Client: The target is a SnoaL-like domain-containing protein, and the site mixes charged side chains with exposed hydrophobic ones. How can a nanobody cover the greasy parts while satisfying the polar groups beside them?

The target sequence is: MDIRSTLIELCEAFNAHDLDRIMACFSDDCVLEMPRGSKPWGSRLEGKADVRAALATRFEGLPDVHYGKSEHFVDEAADTGMSKWTLTGTTREGVKKEVRGCDFYTFRDGKVTRKDSYWKIVE

The starting nanobody is: QLQLVESGGGLVQAGGSLRLSCTASGSTSSMGWFRQGPGKEREFVAVIFVYSGGIYYVDSVKGRFTISRDNAKNTLYLQMNSLKSEDTAVYYCAATRGIDIFYFYWGKGTRVTVSS

Co-folded model of the target and the binder:
Amino acid sequence: MDIRSTLIELCEAFNAHDLDRIMACFSDDCVLEMPRGSKPWGSRLEGKADVRAALATRFEGLPDVHYGKSEHFVDEAADTGMSKWTLTGTTREGVKKEVRGCDFYTFRDGKVTRKDSYWKIVE
Amino acid sequence: QLQLVESGGGLVQAGGSLRLSCTASGSTSSMGWFRQGPGKEREFVAVIFVYSGGIYYVDSVKGRFTISRDNAKNTLYLQMNSLKSEDTAVYYCAATRGIDIFYFYWGKGTRVTVSS
Repeated sequence: MDIRSTLIELCEAFNAHDLDRIMACFSDDCVLEMPRGSKPWGSRLEGKADVRAALATRFEGLPDVHYGKSEHFVDEAADTGMSKWTLTGTTREGVKKEVRGCDFYTFRDGKVTRKDSYWKIVE
Repeated sequence: QLQLVESGGGLVQAGGSLRLSCTASGSTSSMGWFRQGPGKEREFVAVIFVYSGGIYYVDSVKGRFTISRDNAKNTLYLQMNSLKSEDTAVYYCAATRGIDIFYFYWGKGTRVTVSS
């Protein structure tokens, strides 16, 4: 599956809240860098189990989360892709969220090896 | 800011048991345990989802470890039975909050040493 098709599948799988479809796009040695943490890169999770657990917490915290207005950008020669989107959702406490963000992806052998996430700070 | 305080680590013989605790200073949407063994990367152990009640374990601890939570005390537990030397690690409590959807809160860790 080419990079653009994988970005589209990831967006659809995230919007279906389908962790199996999401993780099927990732390599065994994948890395997730979350948009916030104590380090310049945020918080880093390594390996499918850690990444799956982190992504599952998103759906637990935002049961109606949706990534809309998605646009995808691809550099086949560099094995990289980027998706930008608008996230909407409602917390379990009833707080409505709307935030723009993007993800930078690194690929190897048709699988995502790194997902580096950036979110706008809404204050 | 959410504070997580772990306790219950120590030295135990292989085949033994320990119970870890983690108290949160406020509400959480998920709470879990990660561990970091000597010279290894931090790895997921178990998580409990506060609202759905979902519980998940890494395969290497299934059947031996039990995660649970006392909602009234905001306290997470990890009962570790049939401990093996490969379970030796610093165990970190981790939590998420729905309002801070992009952030993991981490405790300082509690050390578990399993002697052969």

Consultant: We can compare swaps against a baseline, the best design so far. All structures and binding changes here are computed predictions, not observations. Numbering runs sequentially along each chain, without an antibody scheme.

Client: In the binder's CDR3 loop, what about methionine in place of Phe102 and glutamate in place of Tyr103?

Consultant: The pair is predicted to impair binding. Phe102 rests against the target's Pro35, Arg36 and Trp119, and Tyr103 also meets Arg36. The new design has no reliable placement. Lost aromatic packing is a plausible cause, but neither swap can be singled out.

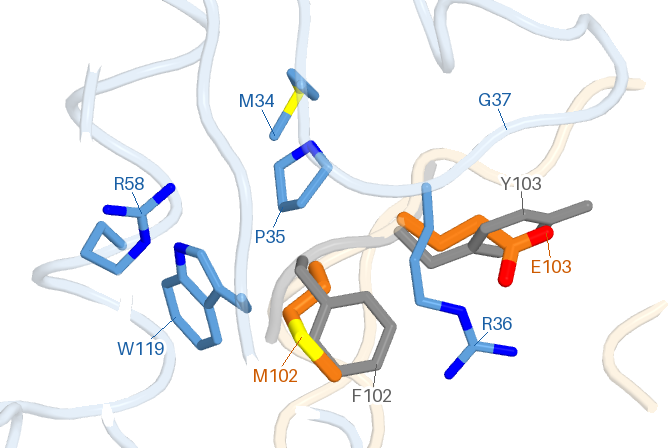
Methionine and glutamate replace Phe102 and Tyr103 near target Pro35, Arg36 and Trp119, with old side chains gray, new ones orange and target residues blue. Each close-up shows one of several predicted models, with close polar atoms joined by dashes; the text goes by what most predictions agree on, which may be fewer bonds.

Client: And asparagine in place of Ser29, in CDR1, with arginine in place of Tyr103?

Consultant: The modelled interaction gets weaker. Asn29, like serine, only grazes the target, while Arg103 gives up tyrosine's packing against target Arg36. Repulsion between the arginines may contribute.

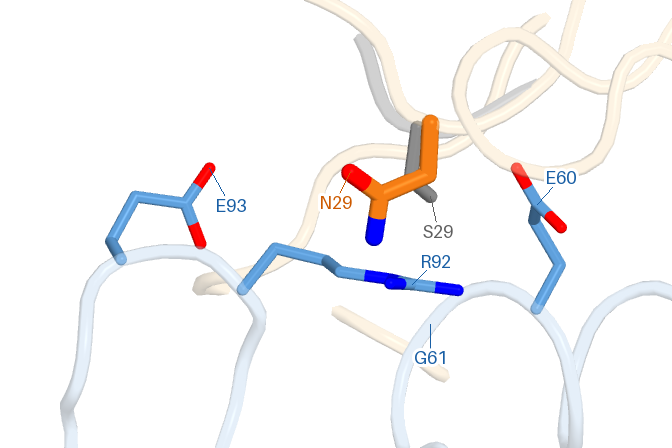
Asparagine replaces Ser29 near target Glu60, Gly61, Arg92 and Glu93.

Client: What does glycine in place of Phe104 do in CDR3?

Consultant: It is predicted to impair binding. The ring covers target Met34, Ala54 and Thr57, whereas glycine holds no lasting contact. The binder shifts, gaining some contacts but losing others, including Ile99's backbone hydrogen bond to target Lys97. The ring probably helps set the binder's orientation.

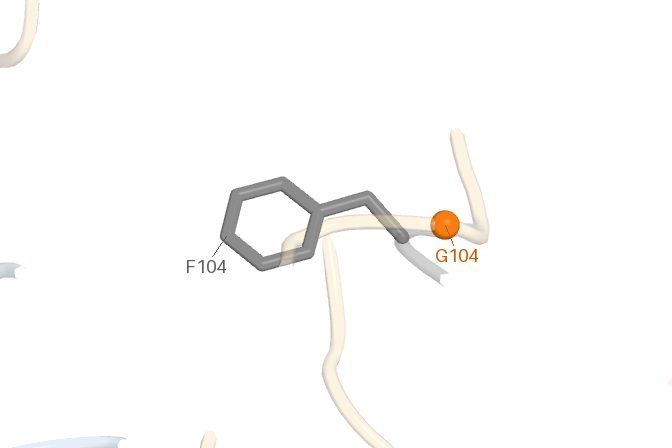
Glycine replaces Phe104, with the old binder laid onto the new pose.

Client: In CDR2, how does asparagine in place of Val50 fare?

Consultant: The modelled interaction gets stronger, and this becomes the baseline. Valine hardly reaches Glu60, on a target helix, while Asn50 makes a backbone hydrogen bond with it. Asparagine may favor a loop shape that allows this bond.

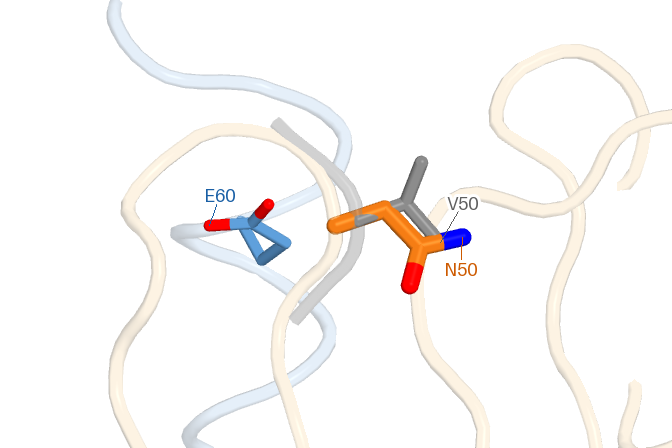
Asparagine replaces Val50 beside target Glu60.

Client: What about aspartate in place of Ser29?

Consultant: That is predicted to improve binding, so it joins Asn50 in the baseline. Serine skims target Glu60 and Gly61, while aspartate settles against Gly61. The closer fit may outweigh having the target's negative Glu93 nearby.

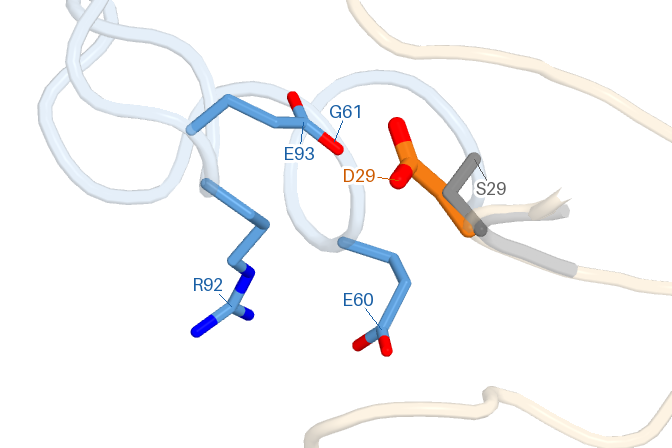
Aspartate replaces Ser29 near target Gly61 and Glu93.

Client: Suppose we put serine in place of Asp29 and glycine in place of Phe49, in CDR2.

Consultant: The modelled interaction gets much weaker. Position 29 loosens from target Gly61, and glycine loses the ring's coverage of Ala56, Thr57 and Glu60 on the target helix. Both losses could matter, and new packing elsewhere does not make up for them.

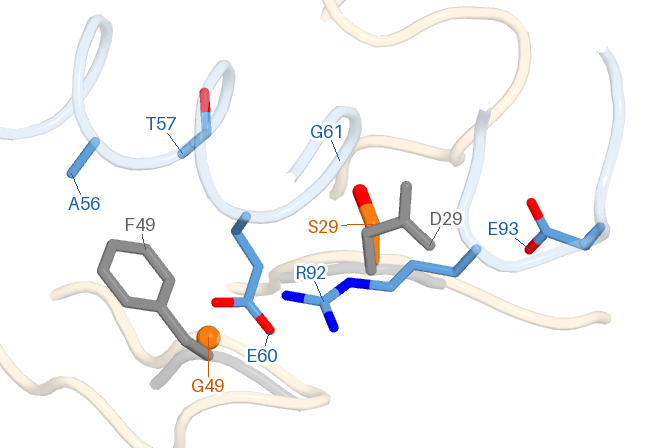
Serine and glycine replace Asp29 and Phe49 near target Ala56, Thr57, Glu60 and Gly61.

Client: And asparagine in place of Ser52, also in CDR2?

Consultant: It is predicted to impair binding severely. Serine has both a backbone and a side-chain hydrogen bond to target Glu60, while the asparagine design finds no dependable pose. Polarity alone seems insufficient, perhaps because the hydroxyl's short reach matters.

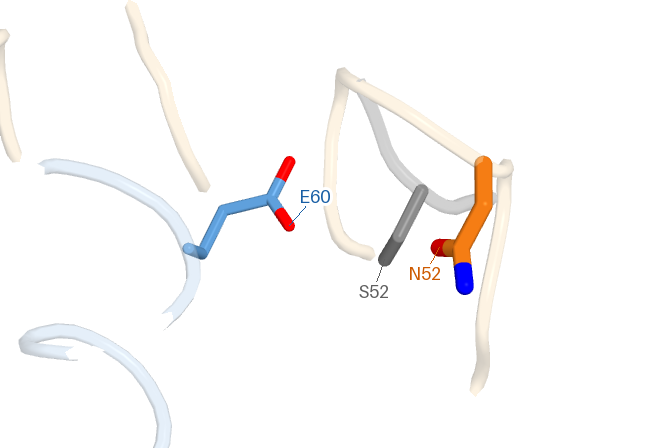
Asparagine replaces Ser52 beside target Glu60, overlaid on the earlier pose.

Client: How about leucine in place of Phe49 with threonine in place of Ser52?

Consultant: Together they are predicted to improve binding, and both enter the baseline. Leucine covers the same target residues as phenylalanine. Threonine keeps both hydrogen bonds to target Glu60 and adds packing, plausibly through its methyl group. The binder's Ser30 and Tyr56 gain contacts with the helix, while Phe104 leaves target Thr57. The credit cannot be divided between the swaps.

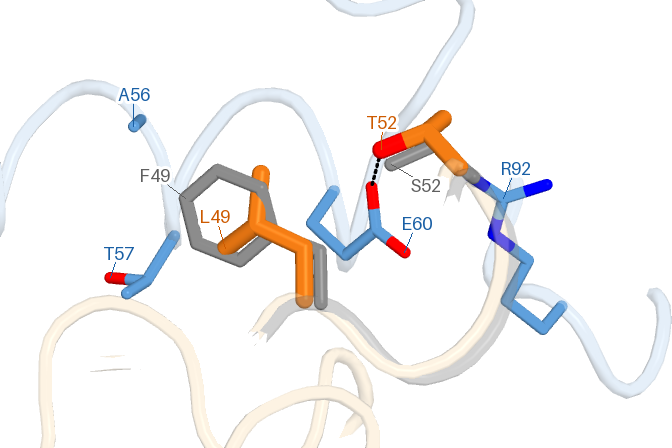
Leucine and threonine replace Phe49 and Ser52 near target Ala56, Thr57 and Glu60.

Client: What follows from leucine in place of Thr52 and aspartate in place of Phe102?

Consultant: The modelled interaction gets weaker. Leucine loses the side-chain hydrogen bond to target Glu60. Aspartate retains the ring's current target partners, Pro35, Arg58 and Trp119, adding Met34 and a salt bridge to Arg58. An attractive new charge pair does not guarantee a better design overall.

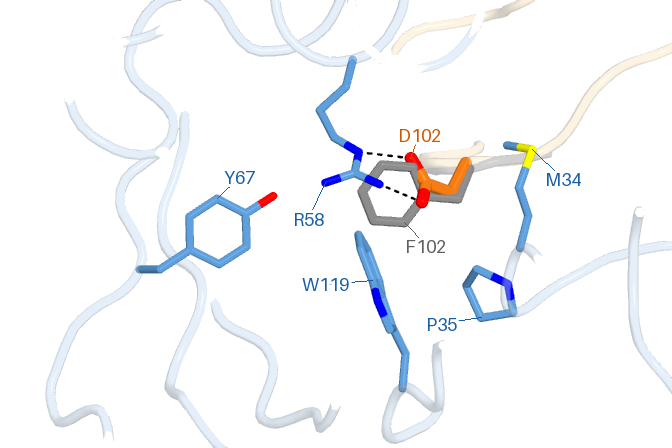
Aspartate replaces Phe102 near target Met34, Pro35, Arg58 and Trp119.

Client: And tryptophan in place of Thr52 with aspartate in place of Ile101, in CDR3?

Consultant: These are predicted to impair binding greatly, leaving no trustworthy pose. Tryptophan puts bulk where a hydroxyl bonds to target Glu60. Aspartate puts charge where isoleucine nestles against target Leu62, Lys97 and Trp119. Either could be disruptive.

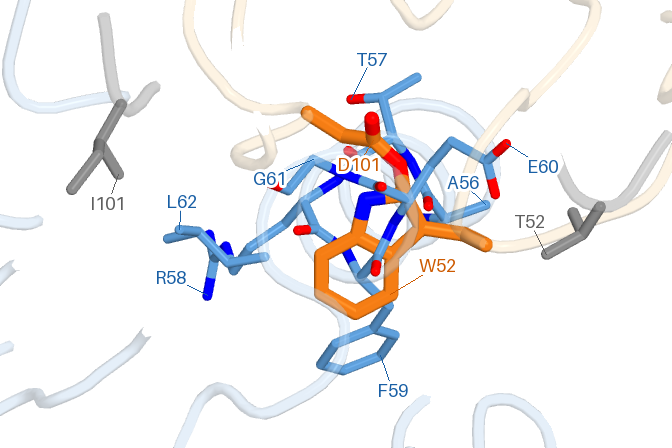
Tryptophan and aspartate replace Thr52 and Ile101 near target Glu60 and Leu62, overlaid on the earlier pose.

Client: What about valine in place of Thr52 and leucine in place of Tyr56, just past CDR2?

Consultant: The modelled interaction gets far weaker, and the binder's placement becomes uncertain. Valine has threonine's shape but no hydroxyl for target Glu60. Leucine removes the ring lying against target Arg52 and Ala56, so the hydroxyl may be only part of the story.

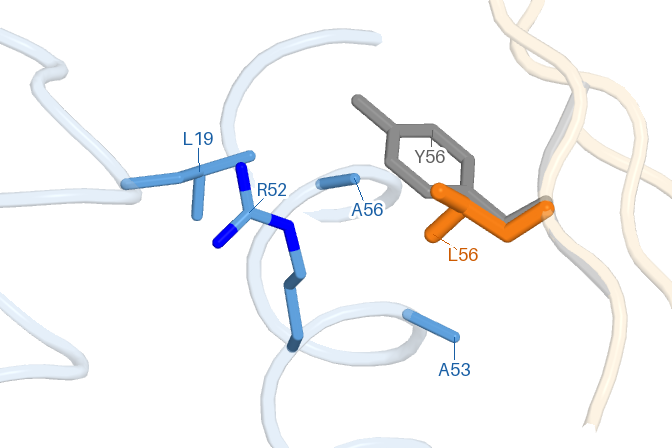
Leucine replaces Tyr56 near target Arg52 and Ala56, overlaid on the earlier pose.

Client: How does glycine in place of Leu49 compare?

Consultant: It is predicted to impair binding. Packing against target Ala56, Thr57 and Glu60 dwindles to a faint touch on Glu60, and the binder's Tyr56 also loses Ala56. This helix face appears to need a hydrophobic side chain over it.

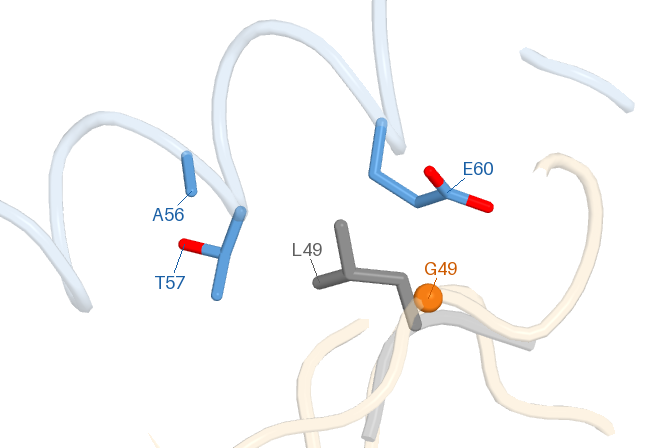
Glycine replaces Leu49 near target Ala56, Thr57 and Glu60.

Client: And leucine in place of Thr52 by itself?

Consultant: The modelled interaction gets much weaker. Leucine keeps the backbone bond and packing with target Glu60 but lacks the hydroxyl's bond, which therefore looks important. The binder's Ile99 and Ile101 also lose target Lys97. Since the design pairing this swap with Asp102 suffers less, that aspartate may partly compensate.

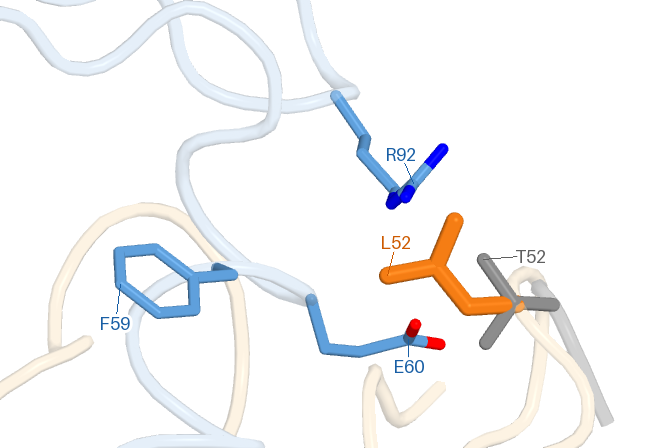
Leucine replaces Thr52 near target Phe59, Glu60 and Arg92.

Client: Next door, what does glycine in place of Tyr51 do?

Consultant: This swap is predicted to impair binding sharply. Tyrosine lies against target Glu60 and Arg92 and has a backbone hydrogen bond to Glu60. With glycine, no convincing pose emerges, possibly because the ring's surface is gone and the loop is more flexible.

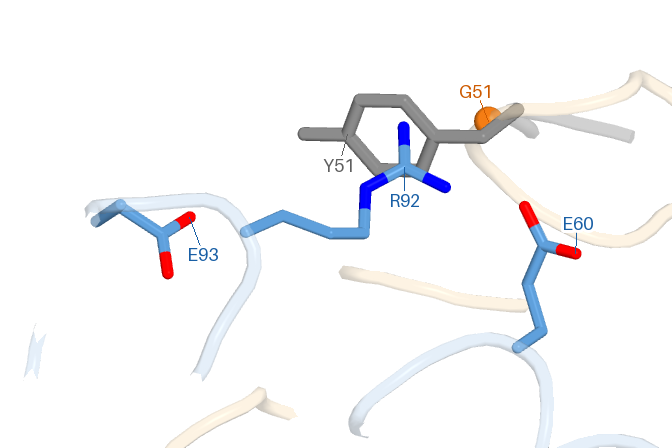
Glycine replaces Tyr51 near target Glu60, Arg92 and Glu93.

Client: What about histidine in place of Asn50?

Consultant: The modelled interaction gets far weaker. Histidine keeps the backbone bond to target Glu60, but the binder's Thr52 loses its own backbone bond and packing there, and Asp29 leaves target Gly61. The larger ring seems to unsettle its neighbors.

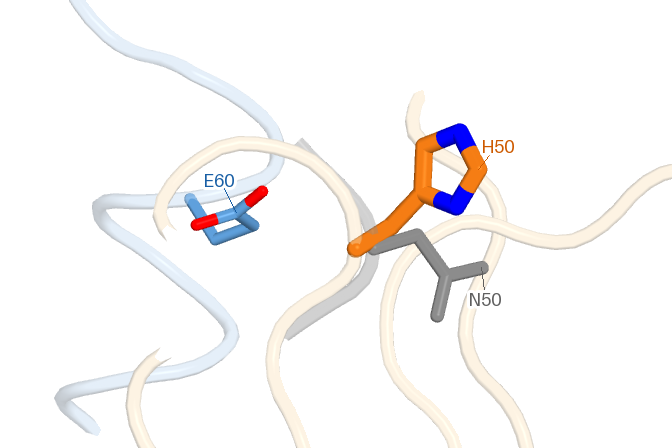
Histidine replaces Asn50 beside target Glu60.

Client: In CDR3, how does tyrosine in place of Asp100 fare?

Consultant: Predicted binding is essentially unchanged, so the baseline keeps aspartate. Tyrosine leans on target Arg36, which aspartate only brushes. Other packing appears too, but the binder's Ile99 loses target Val95 and Lys97. The gains and losses may cancel.

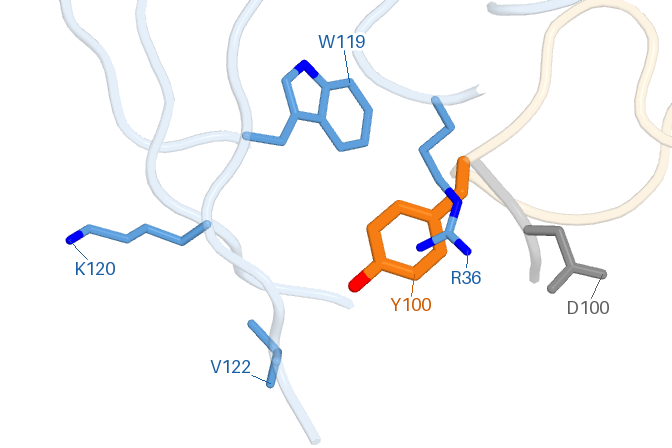
Tyrosine replaces Asp100 near target Arg36 and Trp119.

Client: And lysine in place of Asn50?

Consultant: Lysine is predicted to impair binding. Despite its complementary charge, it forms no salt bridge with target Glu60 and loses asparagine's backbone bond. The binder's Asp29, Thr52 and Tyr56 also lose packing. Local fit apparently matters more than charge here.

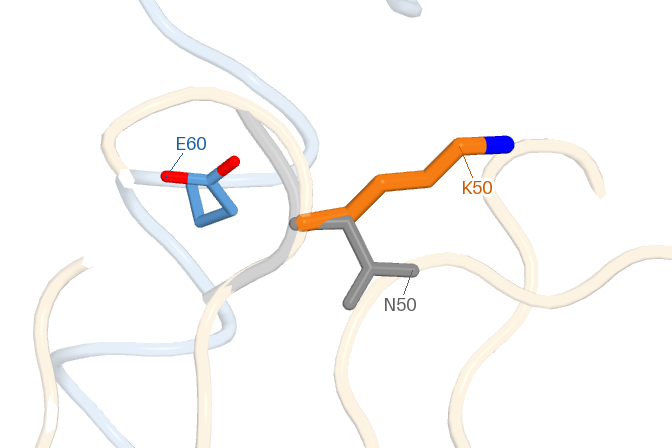
Lysine replaces Asn50 beside target Glu60.

Client: In CDR1, what about histidine in place of Ser30?

Consultant: The modelled interaction gets a great deal weaker. Serine sits against Thr57 on the target helix, and the histidine design cannot be placed with confidence. There may be too little room for a ring.

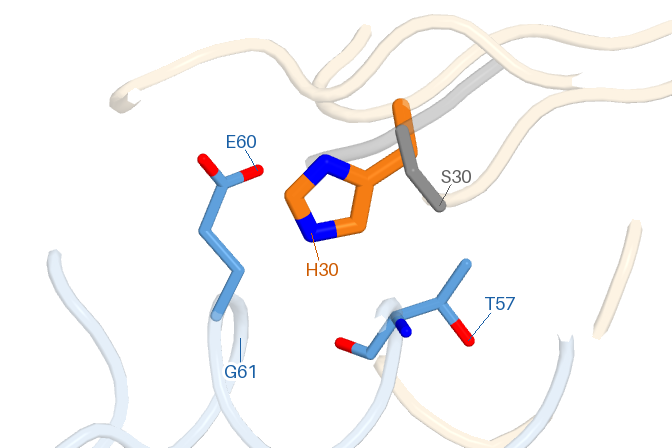
Histidine replaces Ser30 near target Thr57, Glu60 and Gly61.

Client: What happens with tyrosine in place of Asp29?

Consultant: It is predicted to impair binding. Tyrosine keeps target Gly61, adds packing with Arg92 and Glu93, and trades the like-charge pairing for a hydrogen bond to Glu93. However, the binder's Phe34 loses target Leu45, and its Ile99 loses target Val95 and Lys97. The local gain may cost fit elsewhere.

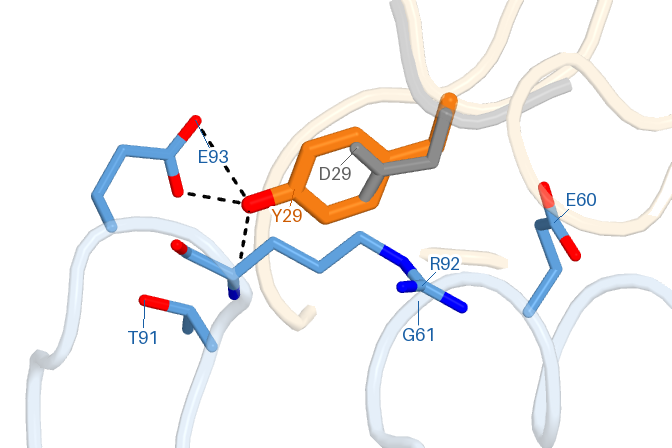
Tyrosine replaces Asp29 near target Gly61, Arg92 and Glu93.

Client: Which design ranks highest overall?

Consultant: The one carrying Asp29, Leu49, Asn50 and Thr52. Its modelled interaction is far stronger than the starting design's, and its interface is predicted with confidence.

Its sequence is: QLQLVESGGGLVQAGGSLRLSCTASGSTDSMGWFRQGPGKEREFVAVILNYTGGIYYVDSVKGRFTISRDNAKNTLYLQMNSLKSEDTAVYYCAATRGIDIFYFYWGKGTRVTVSS

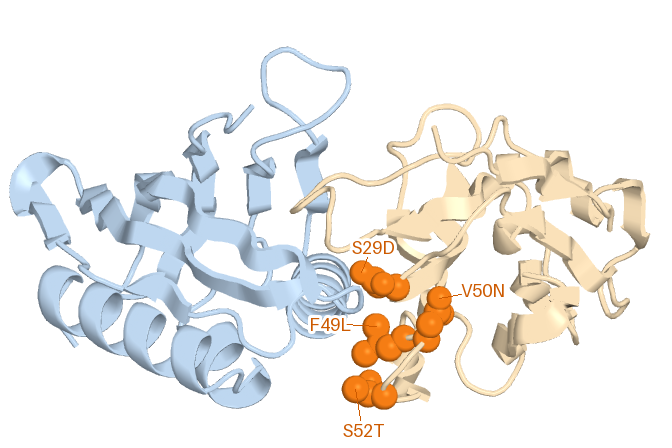
The whole final complex shows the target in pale blue and the binder in pale orange, with side chains that differ from the start as orange spheres.

Client: So what does this target want from a binder?

Consultant: The predictions favor a CDR2 fitted around target Glu60, with asparagine at 50, tyrosine at 51 and a small hydroxyl side chain at 52. Along the same helix, they favor a hydrophobic residue such as leucine at binder position 49, a small serine at 30 and aspartate at 29.

In the favored CDR3, Ile99 and Ile101 meet the target's Val95, Lys97, Leu62 and Trp119, while rings at 102 to 104 cover its Met34 to Arg36 stretch. Of those rings, only Phe104 is tested alone. The binder's Phe34, Phe44 and Tyr56 add framework contacts whose individual worth is unknown.

The predictions argue against glycine at binder positions 49, 51 or 104, losing the hydroxyl at 52, and bulky replacements at 29, 30 or 50. They favor a new contact only when the rest of the interface still fits.